# Reading a nanobody interface on a bacteriophage protein

A glutamate stands out beside the hydrophobic face of a helix in the target, a bacteriophage protein, and hydrogen-bonds to the backbone of the starting nanobody. Every structure and binding effect described here is predicted by computation, not measured.

Target sequence: MSCDKKRLAFVYLFEYKYMQSDEKPLFWVGSSKKDLCALPAEVRQFFGHALDVAQRGSHHQAAKVLRSFGGAGVLEIVEDDAAGTYRAVYTVRYREAVFVLHCFQKKSKCGIATPSEEMDIVRSRLKVVEILAKELRSGKTYH

Starting nanobody: QVQLQESGGGLVQAGGSLRLSCAASGNISDFLIMGWYRQAPGKEREFVAAILFLGGTLYADSVKGRFTISRDNAKNTVYLQMNSLKPEDTAVYYCASNFDDYWGQGTQVTVSS

Backbone model:
Amino acid sequence: MSCDKKRLAFVYLFEYKYMQSDEKPLFWVGSSKKDLCALPAEVRQFFGHALDVAQRGSHHQAAKVLRSFGGAGVLEIVEDDAAGTYRAVYTVRYREAVFVLHCFQKKSKCGIATPSEEMDIVRSRLKVVEILAKELRSGKTYH
Amino acid sequence: QVQLQESGGGLVQAGGSLRLSCAASGNISDFLIMGWYRQAPGKEREFVAAILFLGGTLYADSVKGRFTISRDNAKNTVYLQMNSLKPEDTAVYYCASNFDDYWGQGTQVTVSS
Repeated sequence: MSCDKKRLAFVYLFEYKYMQSDEKPLFWVGSSKKDLCALPAEVRQFFGHALDVAQRGSHHQAAKVLRSFGGAGVLEIVEDDAAGTYRAVYTVRYREAVFVLHCFQKKSKCGIATPSEEMDIVRSRLKVVEILAKELRSGKTYH
Repeated sequence: QVQLQESGGGLVQAGGSLRLSCAASGNISDFLIMGWYRQAPGKEREFVAAILFLGGTLYADSVKGRFTISRDNAKNTVYLQMNSLKPEDTAVYYCASNFDDYWGQGTQVTVSS
């Protein structure tokens, strides 16, 4: 169910310049949808719900702000399962869309893994989000 | 699935120009973010440029002002115009779709002094 949201986000991107919606479209950056769809079904449903809450302009009570992104409204939600700990990272700062930046499994057994590589992916994708948000804001001005 | 075919690579003198092309086929949803990466021998693959469906662009600082990314949505093709080429631009250049999700096979660009 949450795996079908990619189609809705792309439809909103293509048609957005002429319509307003009560909830933000969902946009999957890079492989983020493919990565979420590879997670266990219960985890996918939990993250899908959190993203749906974000699309309505609210925050899931379990979502945490990632402070290293300087108040850019980058949120992380964590779900534990028998097989491991899973994370989804997304931003709610932009009125144009909720952007899903990264979905991954934390593989560390003990203590805090510092997934600097996973955060580098988030940083890289956030640069693209800046441009995507500008395009969505100026959609009526494109020929 | 997404298929990406790069072309236009080759050998060029420093200060010269080269135009890369990437023909894409597949679902239109996979073409919203198209781009170029490059990898020099012994180095990690690095971002060069990206272009969005509606024309927004992003460039690596090392190529701003020298490289121009463009797209022809009717032909489903993305171009990288590379001007004022330097020996440090020598690399295999990869076309990518959906930002960093799908990759082509790469085309070699060699800039001689």

Numbering runs sequentially along each chain. Each round edits the parent, the best nanobody so far, and only edits that improve on it are carried forward.

## The CDR2 turn

Q: What follows from L54H in CDR2?

A: Predicted binding is essentially unchanged. Histidine rests against target Tyr142 as leucine does, while the nanobody shifts, trading some helix contacts for others.

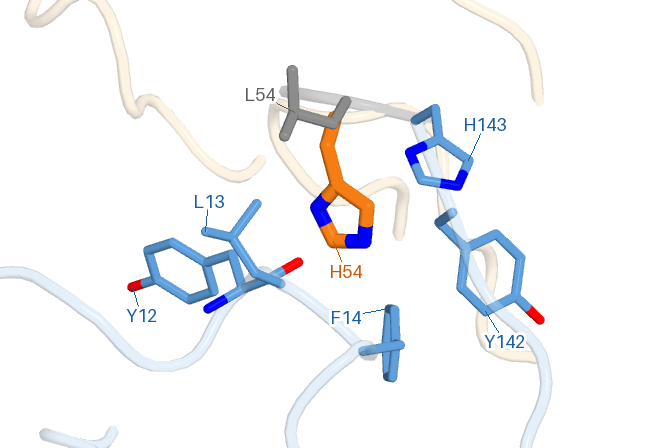
L54H near target Tyr142 and His143, with the old binder overlaid on the new pose (old side chain gray, new orange, target blue). Only one of the repeated predictions is pictured each time, with dashes for its possible hydrogen bonds; some don't hold up in repeat predictions, and the text doesn't count them.

Q: How does L54K fare?

A: Predicted binding is improved, and this becomes the parent. The side chain leaves target Tyr142 to lie against Glu135. A positive charge plausibly suits that acidic neighbor, although no salt bridge appears.

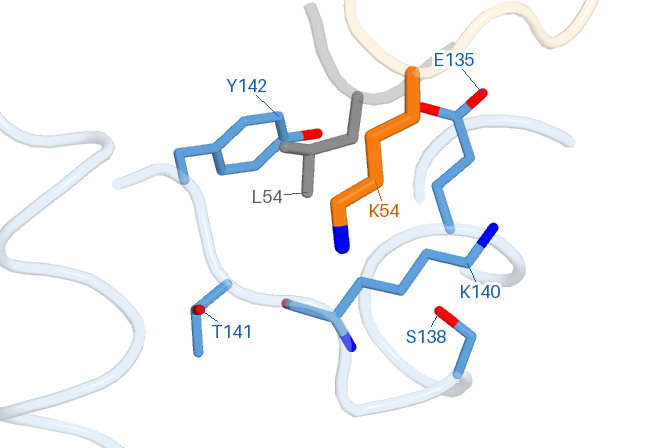
L54K with target Glu135, Lys140 and Tyr142.

Q: What do K54L, G56S and L58D in CDR2 do alongside F99L in CDR3?

A: They bring a large predicted loss, with no reliable placement on the target. In the parent, the Gly56 backbone bonds to target Glu135, Leu58 covers target Lys127 and Ile131, and Phe99 meets target Ser124, Arg125 and Val128. Aspartate may suit the hydrophobic contact poorly, but no single edit can be blamed.

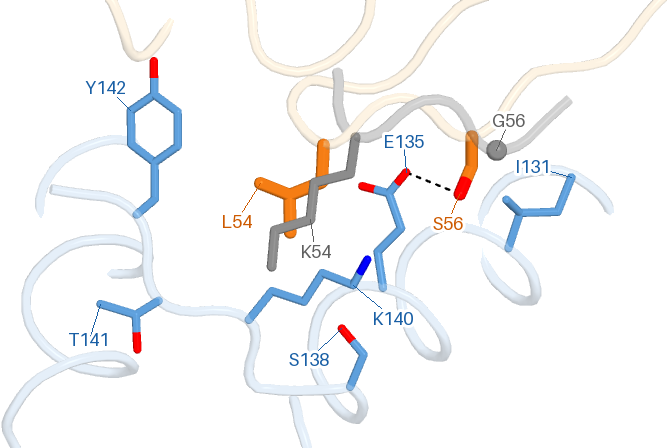
K54L and G56S near target Ile131, Glu135 and Tyr142.

Q: What about G56A alone?

A: Predicted binding is reduced, and the binding geometry becomes uncertain. Since Gly56 bonds to target Glu135 through its backbone, even a methyl group may crowd the turn or disfavor its shape.

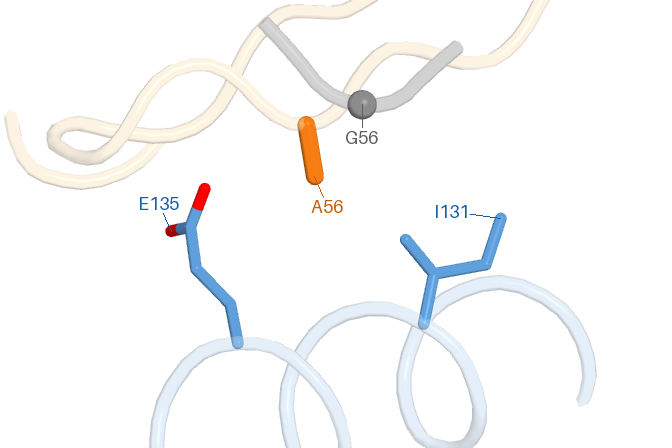
G56A beside target Ile131 and Glu135.

Q: How does G56M behave with N98L in CDR3?

A: The pair is predicted to be strongly deleterious, leaving no dependable pose. Leucine cannot make the side-chain hydrogen bond from Asn98 to the backbone of target Gly30, and methionine adds bulk near target Glu135. Either could matter.

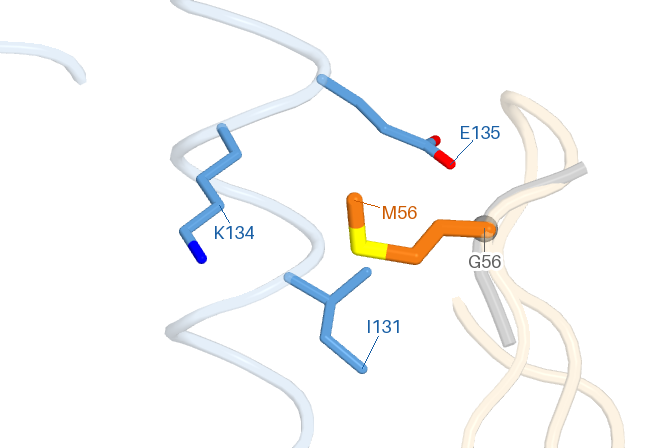
G56M overlaid on the earlier pose, with target Ile131, Lys134 and Glu135.

## CDR3 and the neighboring loops

Q: What is the effect of D101T in CDR3?

A: It gives a predicted loss. The parent's Asp101 lies against target Gly30, Ser31 and Lys34, forming a salt bridge with the lysine. Losing that charge may matter in this parent, but the variant's contacts cannot be resolved.

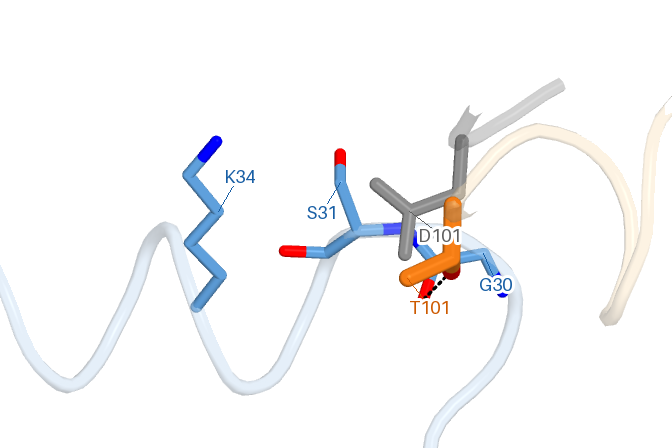
D101T with target Gly30, Ser31 and Lys34.

Q: What happens with S29N in CDR1 plus F53M, G56S and L58S in CDR2?

A: Predicted binding is greatly reduced, and no clear pose emerges. Beforehand, Ser29 bonds to the backbone of target Leu8, and Phe53 only grazes target Glu135. Losing the binder's Gly56 and hydrophobic Leu58 is a plausible cause, though these effects are not separated.

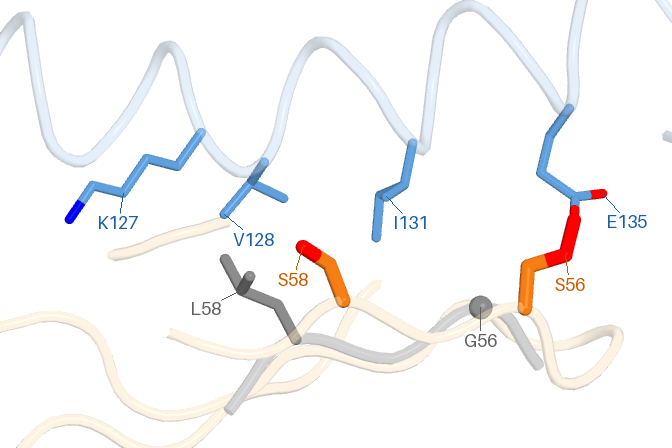
G56S and L58S near target Lys127, Ile131 and Glu135.

Q: How does G55Y in CDR2 compare with the parent?

A: The predicted loss is large. Gly55 makes only marginal contact with target Glu135 and the variant cannot be placed reliably, so contacts explain little. The turn may need glycine's flexibility or lack room for a ring.

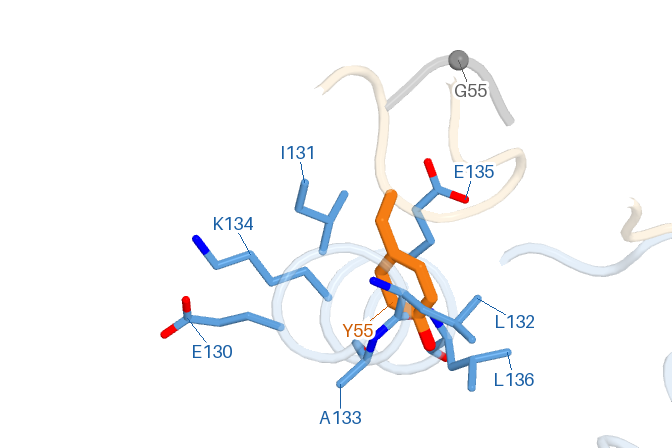
G55Y overlaid on the earlier pose, beside target residues Glu130 to Leu136.

Q: What comes of combining F53S, L58I, D100F and D101E?

A: The combination is predicted to be highly deleterious, with an uncertain pose. Phenylalanine cannot preserve the salt bridge from Asp100 to target Arg125, but the reshaped CDR2 side chains and longer acid at 101 could also contribute.

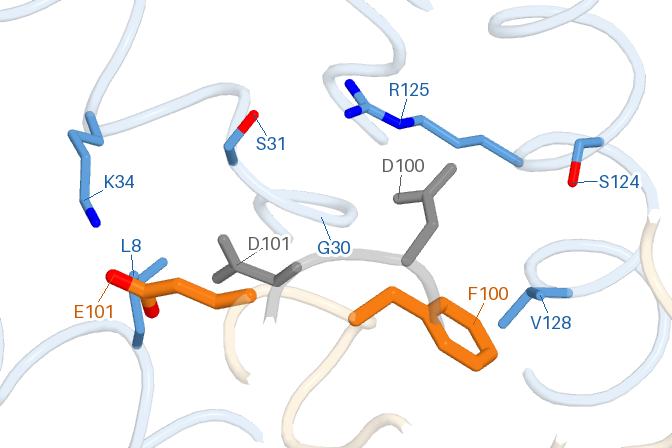
D100F and D101E with target Ser31, Lys34 and Arg125.

Q: And L58D with D101E?

A: Predicted binding is sharply reduced, without a trustworthy pose. Glutamate keeps the charge that pairs with target Lys34 but changes its reach, while aspartate puts charge where leucine covers target Ile131. Neither edit is tested alone.

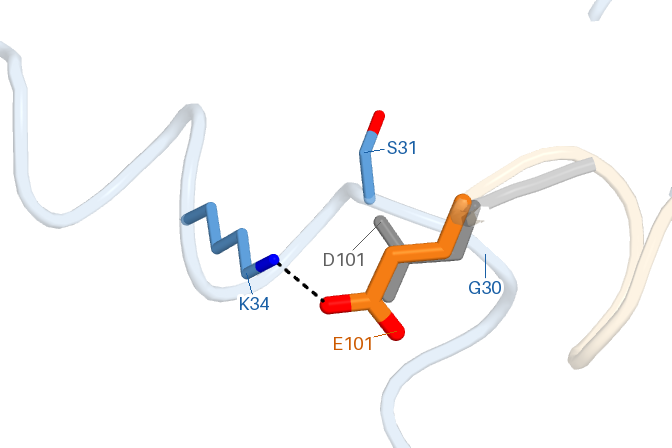
D101E beside target Gly30, Ser31 and Lys34.

Q: What do S29I and D101S do together?

A: A predicted loss results, and the placement is unclear. Isoleucine lacks the hydroxyl that bonds to target Leu8, and serine lacks the charge that pairs with target Lys34. Either missing interaction might be responsible.

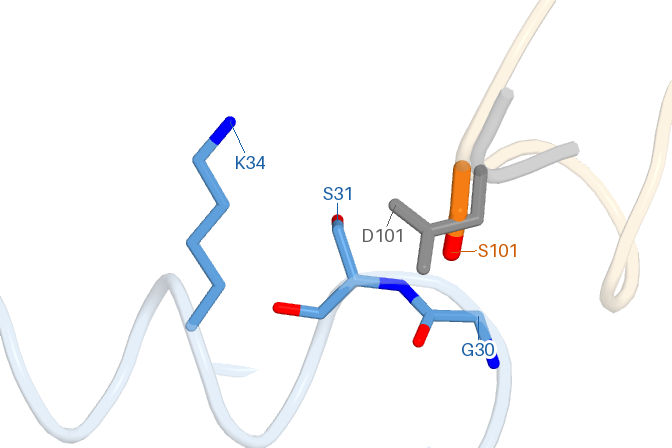
D101S near target Gly30, Ser31 and Lys34.

Q: How does I33V in CDR1 fare with K54L?

A: It is a large predicted loss, with no settled pose. Valine shortens a side chain spanning target Phe27 and Val128, and K54L undoes an earlier gain. Because the starting design docks with Leu54, poorer packing at 33 probably contributes.

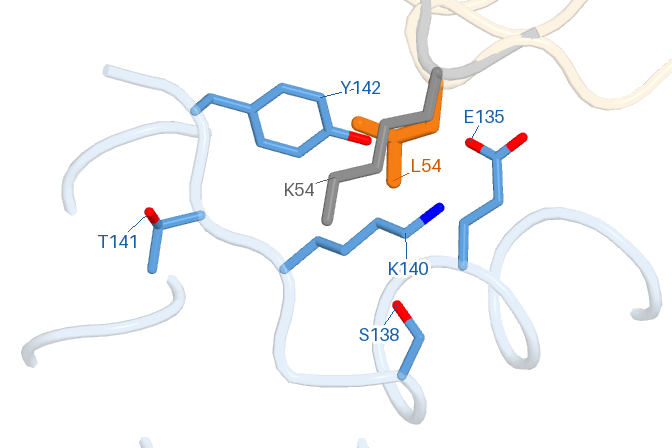
K54L overlaid on the earlier pose, with target Glu135, Lys140 and Tyr142.

Q: What does Y102L do at the end of CDR3?

A: Predicted binding is strongly reduced. Tyr102 leans on target Lys34, whereas leucine's contacts remain undetermined. The ring may also support its own loop, since that contact hardly explains so large an effect.

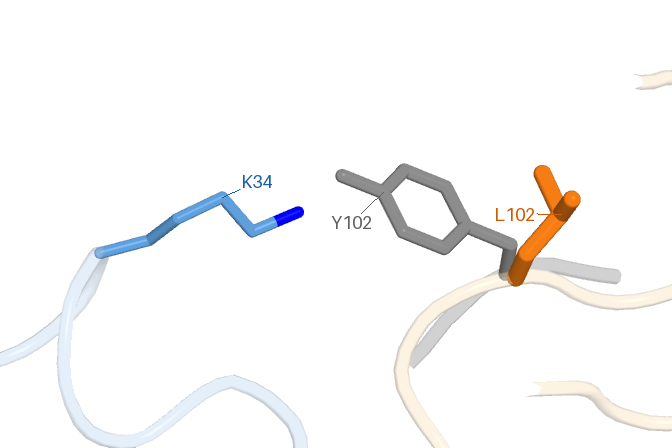
Y102L beside target Lys34.

## The hydrophobic face of strand and helix

Q: What is the effect of L32I in CDR1?

A: It is predicted to be beneficial and enters the parent. Isoleucine keeps leucine's contacts with target Val11 and Phe27 and also reaches Leu132. Branching closer to the backbone seems to fit this surface better.

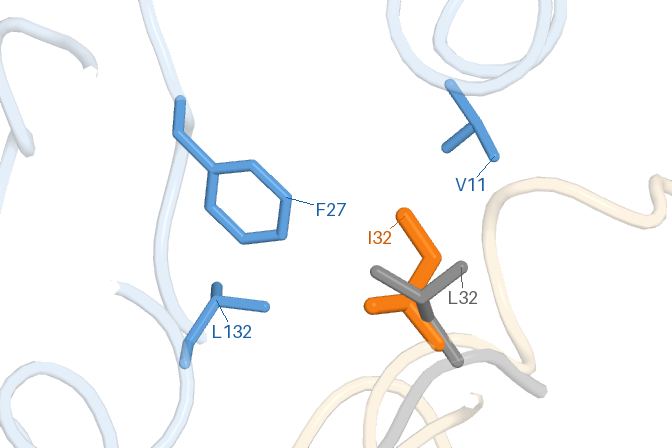
L32I with target Val11, Phe27 and Leu132.

Q: What follows from S29R with F99L?

A: The pair gives a predicted gain, and both edits are kept. Ser29 touches target Arg7 and Leu8 in the parent, while Arg29 sits near the like charge of target Lys17. Leu99 retains target Arg125 and Val128 but loses Ser124. These changes do not explain the gain, but an accompanying shift may: Ile28 meets target Phe10, Asp100 bonds to the backbone of target Ser31, and Tyr102 settles against target Lys34.

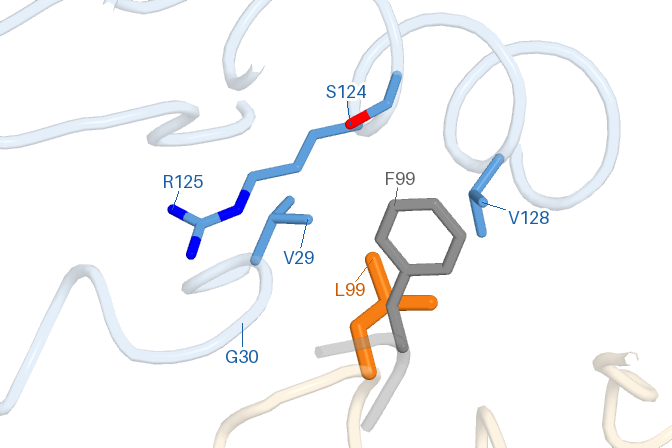
F99L near target Ser124, Arg125 and Val128.

Q: How do L52M, K54G and T57S in CDR2 fare with D101L?

A: Predicted binding is improved, and the edits are carried forward. Met52 keeps leucine's contacts with target Ile131, Leu132 and Glu135 and adds Val128. Where Lys54 bonds to and lies against target Glu135, Gly54 uses its backbone to bond to both Glu135 and Lys140. Position 57 still only brushes target Ile131.

Leu101 gives up the salt bridge and backbone bond to target Lys34 and scarcely reaches Gly30 and Ser31. As the pose shifts, Tyr102 also leaves that lysine, while binder Ile28, Ile33 and Phe53 gain target Tyr142, Leu132 and Lys140, respectively. A closer fit around the helix may outweigh the losses, though no edit earns the credit alone.

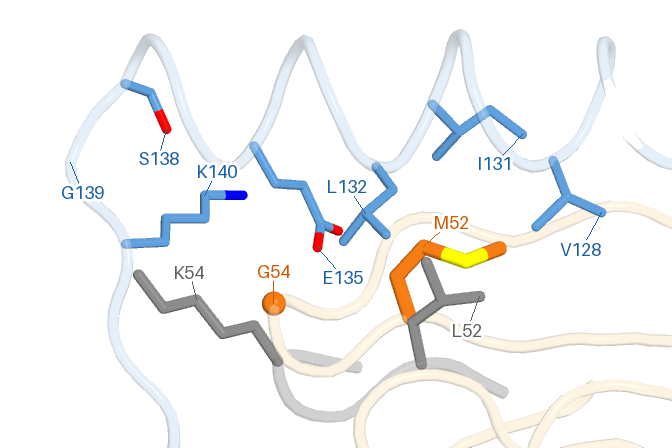
L52M and K54G with target Val128, Leu132, Glu135 and Lys140.

## The whole interface

The best design carries S29R, L32I, L52M, L54G, T57S, F99L and D101L, and its predicted binding is greatly improved over the start.

Final nanobody: QVQLQESGGGLVQAGGSLRLSCAASGNIRDFIIMGWYRQAPGKEREFVAAIMFGGGSLYADSVKGRFTISRDNAKNTVYLQMNSLKPEDTAVYYCASNLDLYWGQGTQVTVSS

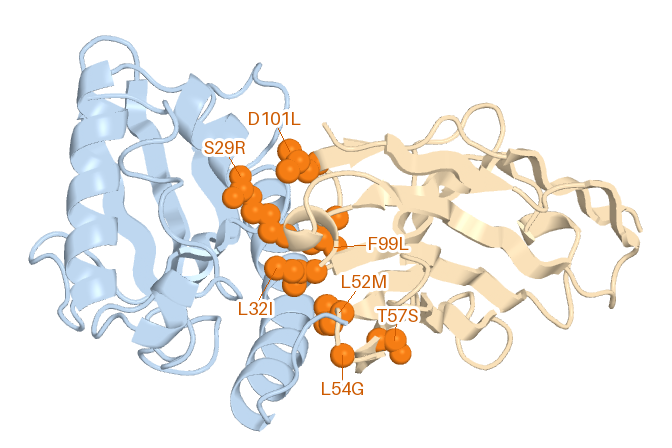
The final complex, with the target pale blue, the binder pale orange and side chains that differ from the start as orange spheres.

The predictions favor hydrophobic cover for target Phe27, Val128, Ile131 and Leu132, supplied by binder Ile32, Ile33, Met52 and Leu99. The aromatic Phe53 extends that cover toward the target's tail, where Tyr142 meets binder Ile28 and framework Asn73 and Asn76.

They also favor glycines at binder positions 54 to 56, whose backbones bond to target Glu135. In CDR3, polar Asn98 bonds to the backbone of target Trp28 and Gly30, and acidic Asp100 pairs with target Arg125. The acid at 101 depends on context: replacing it alone with threonine is a predicted loss, yet the best design does without it.

Changes to avoid are added bulk at binder positions 55 and 56 and leucine in place of Tyr102. Less certainly, because the evidence comes from combined edits, the predictions disfavor polar residues at 58, a shorter side chain at 33, and hydrophobic replacements at 98 or 100.